# Sequence edits in a minibinder directed at a halobacterial output domain

The target was the Halobacterial output domain-containing protein.

Target sequence: MTGFDRRDDHSPGTDADGVIRAEYDWSTQAPSTAVIETVAIAANREPTALELLYNTVDPDALDALFDSSGCHSTDGVTTVSFEFAGHGVTVQSNGIVVVQPAD

Starting binder sequence: SKVEIILELFKKMDNESYEKAKKLLEELSIKELEEVLELVEKNIKKKGIRRQIYIVVNYLKKRKQ

Computed backbone of the complex, before any changes:
Amino acid sequence: MTGFDRRDDHSPGTDADGVIRAEYDWSTQAPSTAVIETVAIAANREPTALELLYNTVDPDALDALFDSSGCHSTDGVTTVSFEFAGHGVTVQSNGIVVVQPAD
Amino acid sequence: SKVEIILELFKKMDNESYEKAKKLLEELSIKELEEVLELVEKNIKKKGIRRQIYIVVNYLKKRKQ
Repeated sequence: MTGFDRRDDHSPGTDADGVIRAEYDWSTQAPSTAVIETVAIAANREPTALELLYNTVDPDALDALFDSSGCHSTDGVTTVSFEFAGHGVTVQSNGIVVVQPAD
Repeated sequence: SKVEIILELFKKMDNESYEKAKKLLEELSIKELEEVLELVEKNIKKKGIRRQIYIVVNYLKKRKQ
């Protein structure tokens, strides 16, 4: 009997809420592609199974917001949030993409 | 042709047409899939939409090889 304080398998997760946090380099990766890839991971689906991103957000406009030559990003972190494929998506100019299940 | 129908569906840029186009793509040969890639490159101006289409078409090509 070894049921003392803790097991190697600690309390089962509130930390596994389906939230995915990924880091990208916008100089080498398009934000719109990163959204598709990260949402597919969060949804546990192939990227091919996702709906067209364009019906949620213009992917070229999204990409342009995080272009290093964009004048609106000179003061700090630009953040865009939207729902896509049943998930809440947040994209940040510092390369962070966060995906969580929509309510 | 089936390839032209698929291109016209992609040009509509809505989810219903996109899903129909993806289903039709499953019926194509590898040569027809390559033709779709060429037509999308020439006719779909939004790079982000083209990239998402390329993901699907290249996946299907790999499955048929």

All structures and outcomes described here were computed rather than measured, and they remain unverified predictions.

1. The first mutant changed binder glycine 48 to lysine, and predicted binding was greatly reduced relative to the starting design, which served as the parent. Gly48, near the beginning of helix 4, had formed a hydrogen bond through its backbone to target Asp60. The mutant could not be placed reliably on the target, so its contacts were unknown. One inference was that such a close approach of the backbone left little room for a side chain. Glycine was retained.

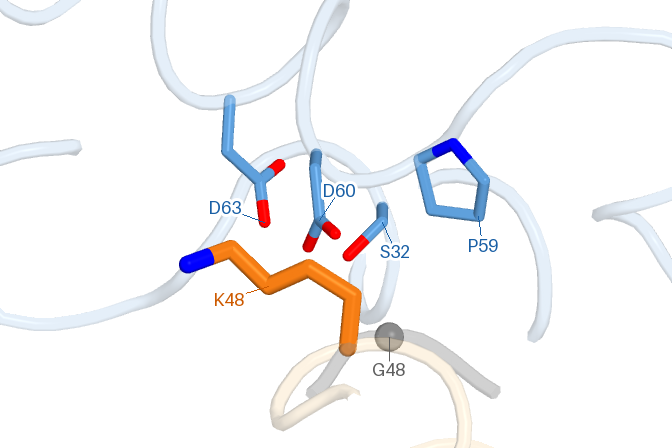
Binder glycine 48 to lysine, with the old residue in gray, the new side chain in orange, and target Ser32, Pro59, Asp60 and Asp63 in blue. Dashes in these pictures mark polar contacts in a single prediction; the text goes by what most predictions agree on, which may be fewer bonds.

2. Changing binder lysine 47 to tyrosine was computed to be unfavorable. At this position, the first of helix 4, both residues made the same backbone hydrogen bond to target Asp60, so the contacts did not explain the result. The loss of a positive charge near that aspartate may have contributed. The edit was not kept.

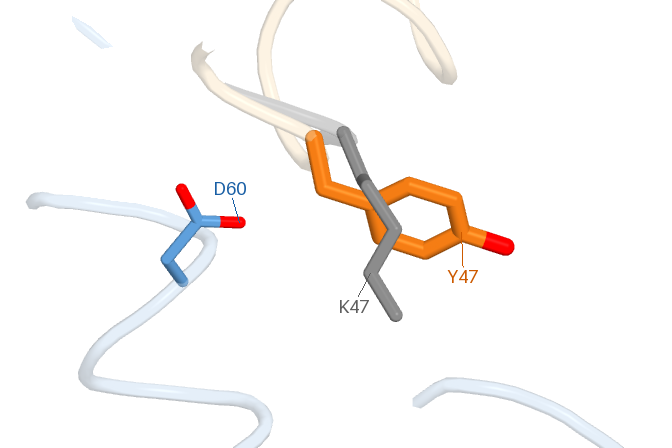
Binder lysine 47 to tyrosine, beside target Asp60.

3. An edit of binder glycine 48 to methionine was expected to reduce affinity sharply. As with lysine, no dependable bound arrangement emerged, and the fate of the backbone hydrogen bond to target Asp60 could not be judged. Since a charged and a nonpolar side chain fared alike, the position probably depended on the small size or backbone flexibility of glycine. The parent stayed as it was.

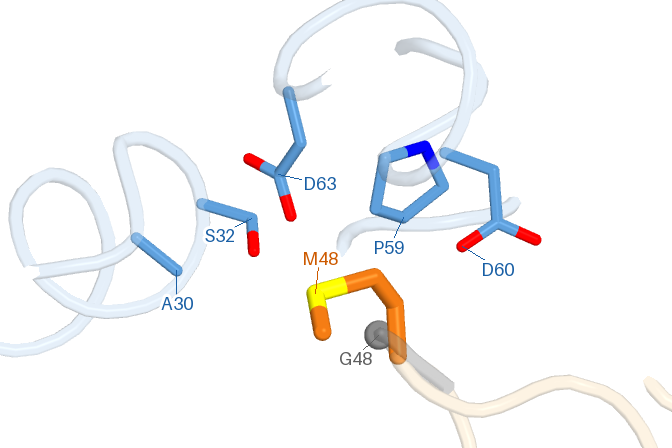
Binder glycine 48 to methionine, with target Ala30, Ser32, Pro59, Asp60 and Asp63.

4. With binder methionine 13 changed to tyrosine, predicted binding was improved. Met13, in the loop before helix 2, had rested against target Tyr54 while its backbone hydrogen-bonded to target Asn55, and Tyr13 preserved both interactions. A rigid aromatic ring plausibly made a better partner for the target's tyrosine than a flexible thioether chain did. The gain came despite the loss of a salt bridge between binder Lys46 and target Asp58. This mutant became the parent.

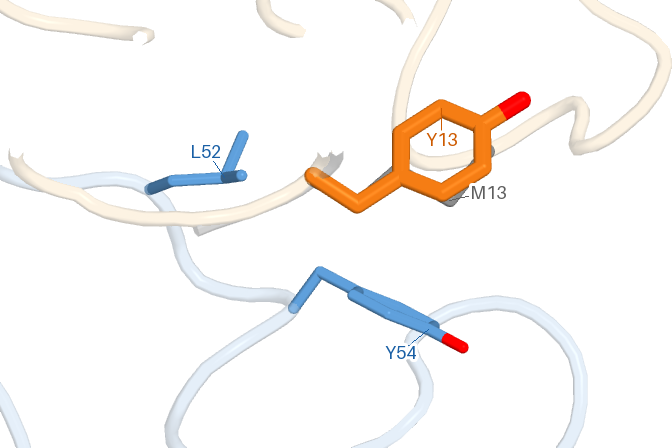
Binder methionine 13 to tyrosine, near target Leu52 and Tyr54.

5. Editing binder tyrosine 18 to phenylalanine left predicted binding essentially unchanged. Either ring extended from helix 2 to lie against target Glu51 and Leu52, suggesting that the hydroxyl group contributed little. Elsewhere, binder Arg51 lost its hydrogen bond to target Ser32 and met target Ala30, binder Ile55 settled against target Ile36, and binder Tyr59 gained a hydrogen bond to target Glu46. These shifts brought no net advantage, and the parent kept Tyr18.

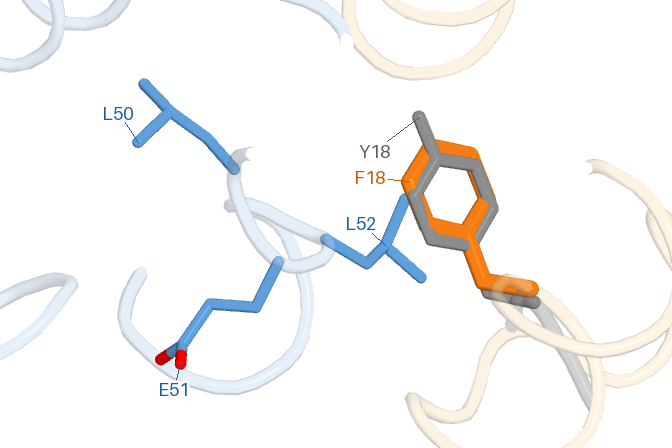
Binder tyrosine 18 to phenylalanine, with target Leu50, Glu51 and Leu52.

6. The edit of binder isoleucine 55 to methionine was computed to be favorable. From helix 4, Ile55 had only grazed target Ile36, Pro47 and Thr48, whereas Met55 fitted closely against Ile36 and Pro47. Its longer, unbranched side chain appeared to reach a nonpolar patch that isoleucine had left poorly covered. Binder Asn15 also came into contact with target Glu51. The mutant, carrying both Tyr13 and Met55, became the parent.

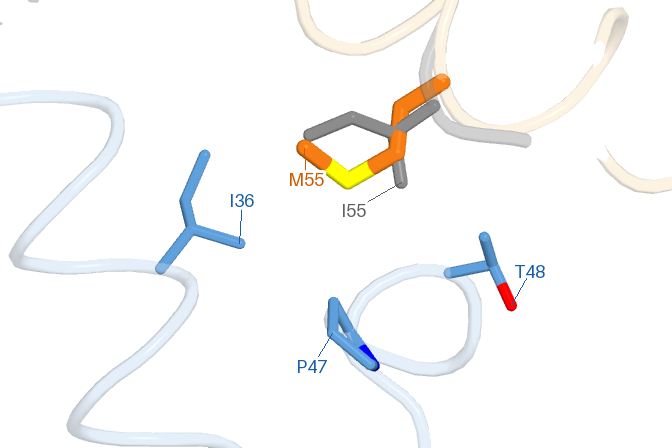
Binder isoleucine 55 to methionine, alongside target Ile36, Pro47 and Thr48.

7. When binder tyrosine 18 was changed to valine, predicted binding was greatly reduced. Val18 still touched target Leu52 but no longer reached target Glu51. Nearby, binder Tyr13 and Asn15 lost their backbone hydrogen bonds to target Asn55, and Asn15 also lost its bond to the backbone of target Leu52. Given that phenylalanine had been tolerated, a broad ring at position 18 probably helped to seat this whole segment of the binder. The edit was discarded.

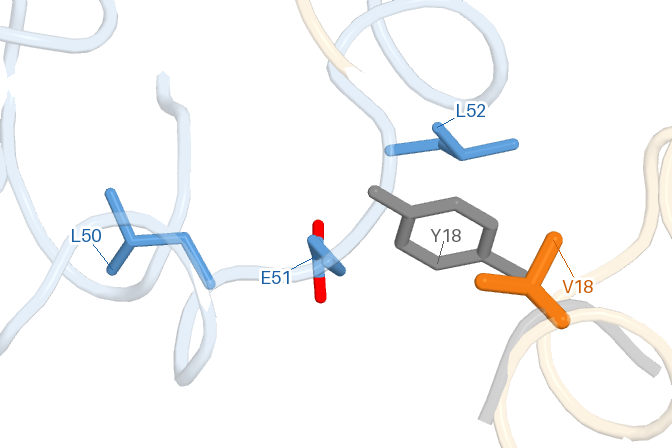
Binder tyrosine 18 to valine, with target Leu50, Glu51 and Leu52.

8. Changing binder isoleucine 49 to tyrosine was computed to be strongly unfavorable. Ile49, in helix 4, had leaned on target Tyr54, but Tyr49 lay against target Leu52 instead. Binder Asn15 lost its contact with target Glu51 and a hydrogen bond to target Asn55, although the salt bridge from binder Lys46 to target Asp58 returned. The ring was perhaps too bulky for the space that isoleucine had filled, and so disturbed its neighbors. Ile49 remained in the parent.

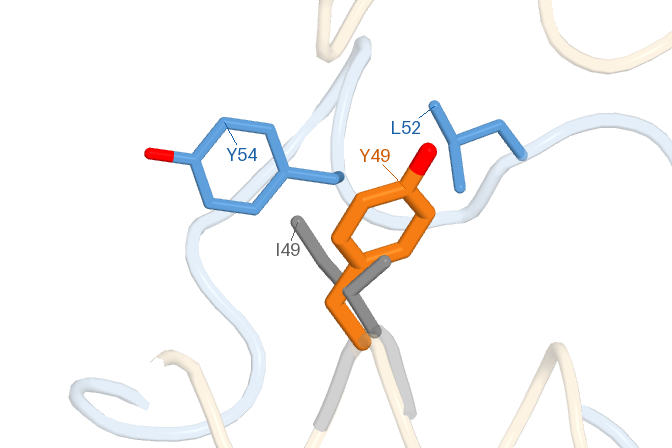
Binder isoleucine 49 to tyrosine, near target Leu52 and Tyr54.

9. The mutant with binder glutamine 52 changed to glutamate was expected to have much lower affinity. Gln52, in helix 4, had nestled against target Ile36 and Leu52 and hydrogen-bonded to the backbone of target Glu51 and Leu53. Glu52 kept that packing and extended it to Leu53, but its hydrogen bonds now went to the backbone of target Leu53 and Tyr54. Binder Asn15 and Tyr18 both lost contact with Glu51, while binder Ile49 and Tyr59 gained contacts with target Leu52 and Glu46, respectively. An amide can both donate and accept hydrogen bonds, whereas a carboxylate only accepts them, so the likely costs were a missing donor and a negative charge in partly nonpolar surroundings. The edit was dropped.

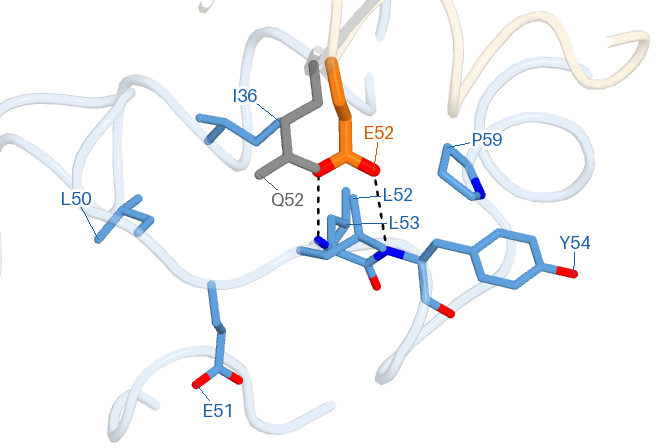
Binder glutamine 52 to glutamate, with target Ile36, Pro59 and the stretch from Leu50 to Tyr54.

10. After an edit of binder arginine 51 to histidine, predicted binding was reduced. Arg51 had reached from helix 4 to form a hydrogen bond with target Ser32 and a salt bridge with target Asp63. His51 exchanged these for a hydrogen bond to target Thr33, and binder Lys46 regained its salt bridge with target Asp58. Being shorter and mostly uncharged, histidine presumably could not replace arginine as a partner for Asp63. The parent was retained.

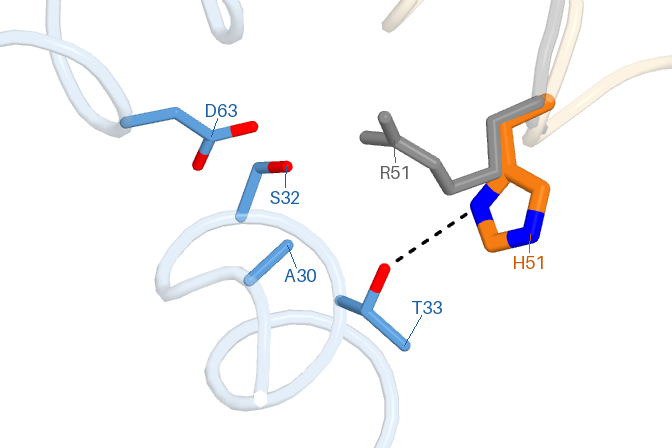
Binder arginine 51 to histidine, with target Ala30, Ser32, Thr33 and Asp63.

11. Changing binder aspartate 14 to serine was computed to be roughly neutral. Both residues, in the loop before helix 2, made only glancing contact with target Leu52 and Asn55, which suggested a minor role for this side chain. Binder Met55 lost its contact with target Pro47 without an evident net cost. The edit was not carried forward.

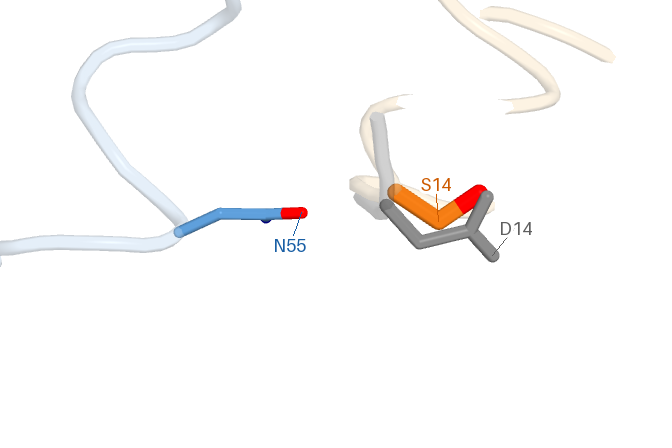
Binder aspartate 14 to serine, beside target Asn55.

12. An edit of binder glutamate 19 to tyrosine was expected to leave affinity about the same. Glu19, in helix 2, had scarcely reached target Ala49, Leu50 and Glu51, whereas Tyr19 rested against Glu51. The added contact probably lay too near the edge of the interface to matter. The parent kept Glu19.

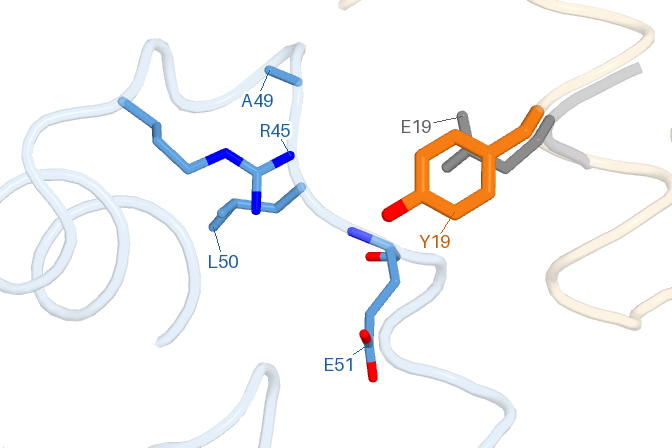
Binder glutamate 19 to tyrosine, near target Arg45, Ala49, Leu50 and Glu51.

13. With binder lysine 22 changed to phenylalanine, predicted binding was sharply reduced. Lys22, in helix 2, had hydrogen-bonded to the backbone of target Thr48 and Leu50, while Phe22 simply lay against Thr48. Binder Tyr13 and Tyr18 lost their packing with target Tyr54 and Glu51, respectively, and binder Asn15 lost its backbone bond to target Asn55. Binder Met55 and Tyr59 found new contacts with target Thr33 and Glu46, but binder Glu26 also drew close to the like charge of Glu46. A ring unable to donate hydrogen bonds to backbone carbonyls seemed to let the binder slip from its position. The edit was not adopted.

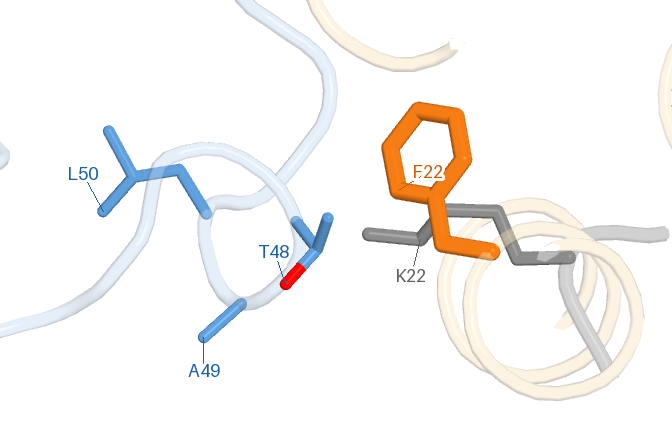
Binder lysine 22 to phenylalanine, with target Thr48, Ala49 and Leu50.

14. The edit of binder arginine 51 to leucine was computed to be unfavorable. Leu51 merely brushed target Thr33 and replaced neither the hydrogen bond to target Ser32 nor the salt bridge to target Asp63. Together with the histidine mutant, this implied that the polar, acidic site preferred a long, positively charged side chain. Arg51 was kept.

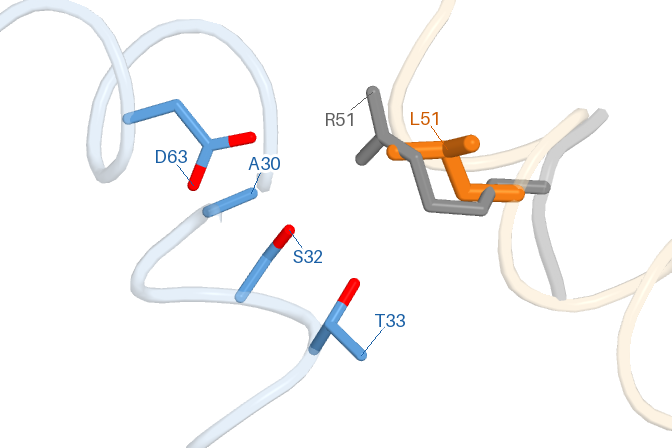
Binder arginine 51 to leucine, with target Ala30, Ser32, Thr33 and Asp63.

15. Changing binder lysine 22 to methionine was expected to reduce affinity. The hydrogen bonds to the backbone of target Thr48 and Leu50 gave way to a faint contact with Thr48. Binder Glu26 again approached target Glu46, to which binder Tyr59 now hydrogen-bonded. Binder Met55 moved from target Pro47 to Thr33, and binder Asn15 lost a hydrogen bond to target Asn55. Because methionine resembles lysine in shape, the result pointed to the terminal ammonium group, also absent from phenylalanine, as the useful feature. The parent was unaltered.

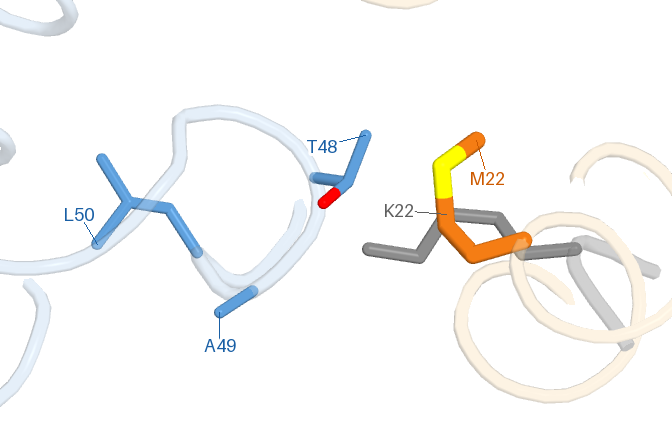
Binder lysine 22 to methionine, alongside target Thr48, Ala49 and Leu50.

16. When binder tyrosine 18 was edited to tryptophan, predicted binding was essentially unchanged. Trp18 maintained the contacts with target Glu51 and Leu52 and added a hydrogen bond to the backbone of target Leu50, while binder Met55 lost contact with target Pro47. The similar behavior of tyrosine, phenylalanine and tryptophan, in contrast to valine, suggested that a large aromatic surface mattered more than its polar groups. The edit was not taken up.

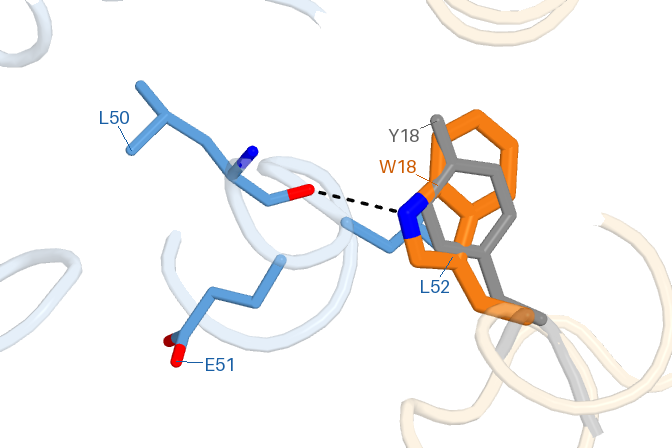
Binder tyrosine 18 to tryptophan, with target Leu50, Glu51 and Leu52.

The best design overall was the sixth mutant, which combined methionine 13 to tyrosine with isoleucine 55 to methionine. Its predicted binding was greatly improved over that of the starting design, and its interface was modelled with confidence.

Final binder sequence: SKVEIILELFKKYDNESYEKAKKLLEELSIKELEEVLELVEKNIKKKGIRRQIYMVVNYLKKRKQ

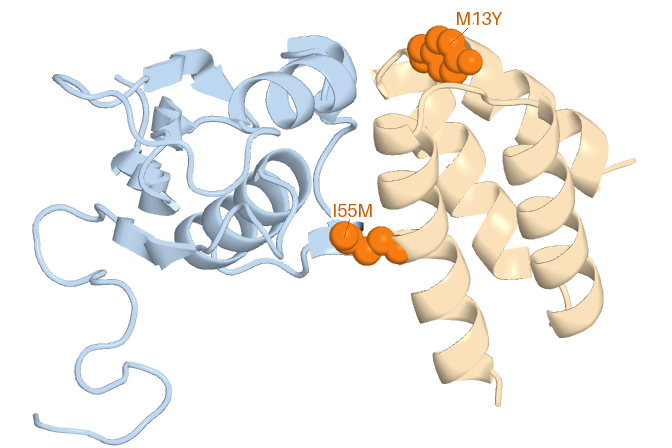
The whole final complex, with the target in pale blue, the binder in pale orange, and the edited binder side chains Tyr13 and Met55 as orange spheres.

Taken together, the predictions favored a binder that combined well-fitted packing with hydrogen bonds to the target's backbone. Around target Tyr54, they preferred tyrosine to methionine at binder position 13, but the more compact isoleucine to tyrosine at position 49. They also favored an aromatic ring at binder position 18, over target Glu51 and Leu52, and a long, flexible nonpolar side chain at position 55, reaching target Ile36 and Pro47. Among the binder's polar residues, the preferred choices were lysine at 22 for the backbone of target Thr48 and Leu50, neutral glutamine at 52 for that of target Glu51 and Leu53, and arginine at 51 for target Ser32 and Asp63. Binder Lys47 and Gly48 were best left in place beside target Asp60, whereas the edits at positions 14 and 19 made little difference. The predictions argued against long side chains at binder position 48, a small one at 18, tyrosine at 47 or 49, a negative charge at 52, and removal of the charged hydrogen-bond donors at 22 and 51.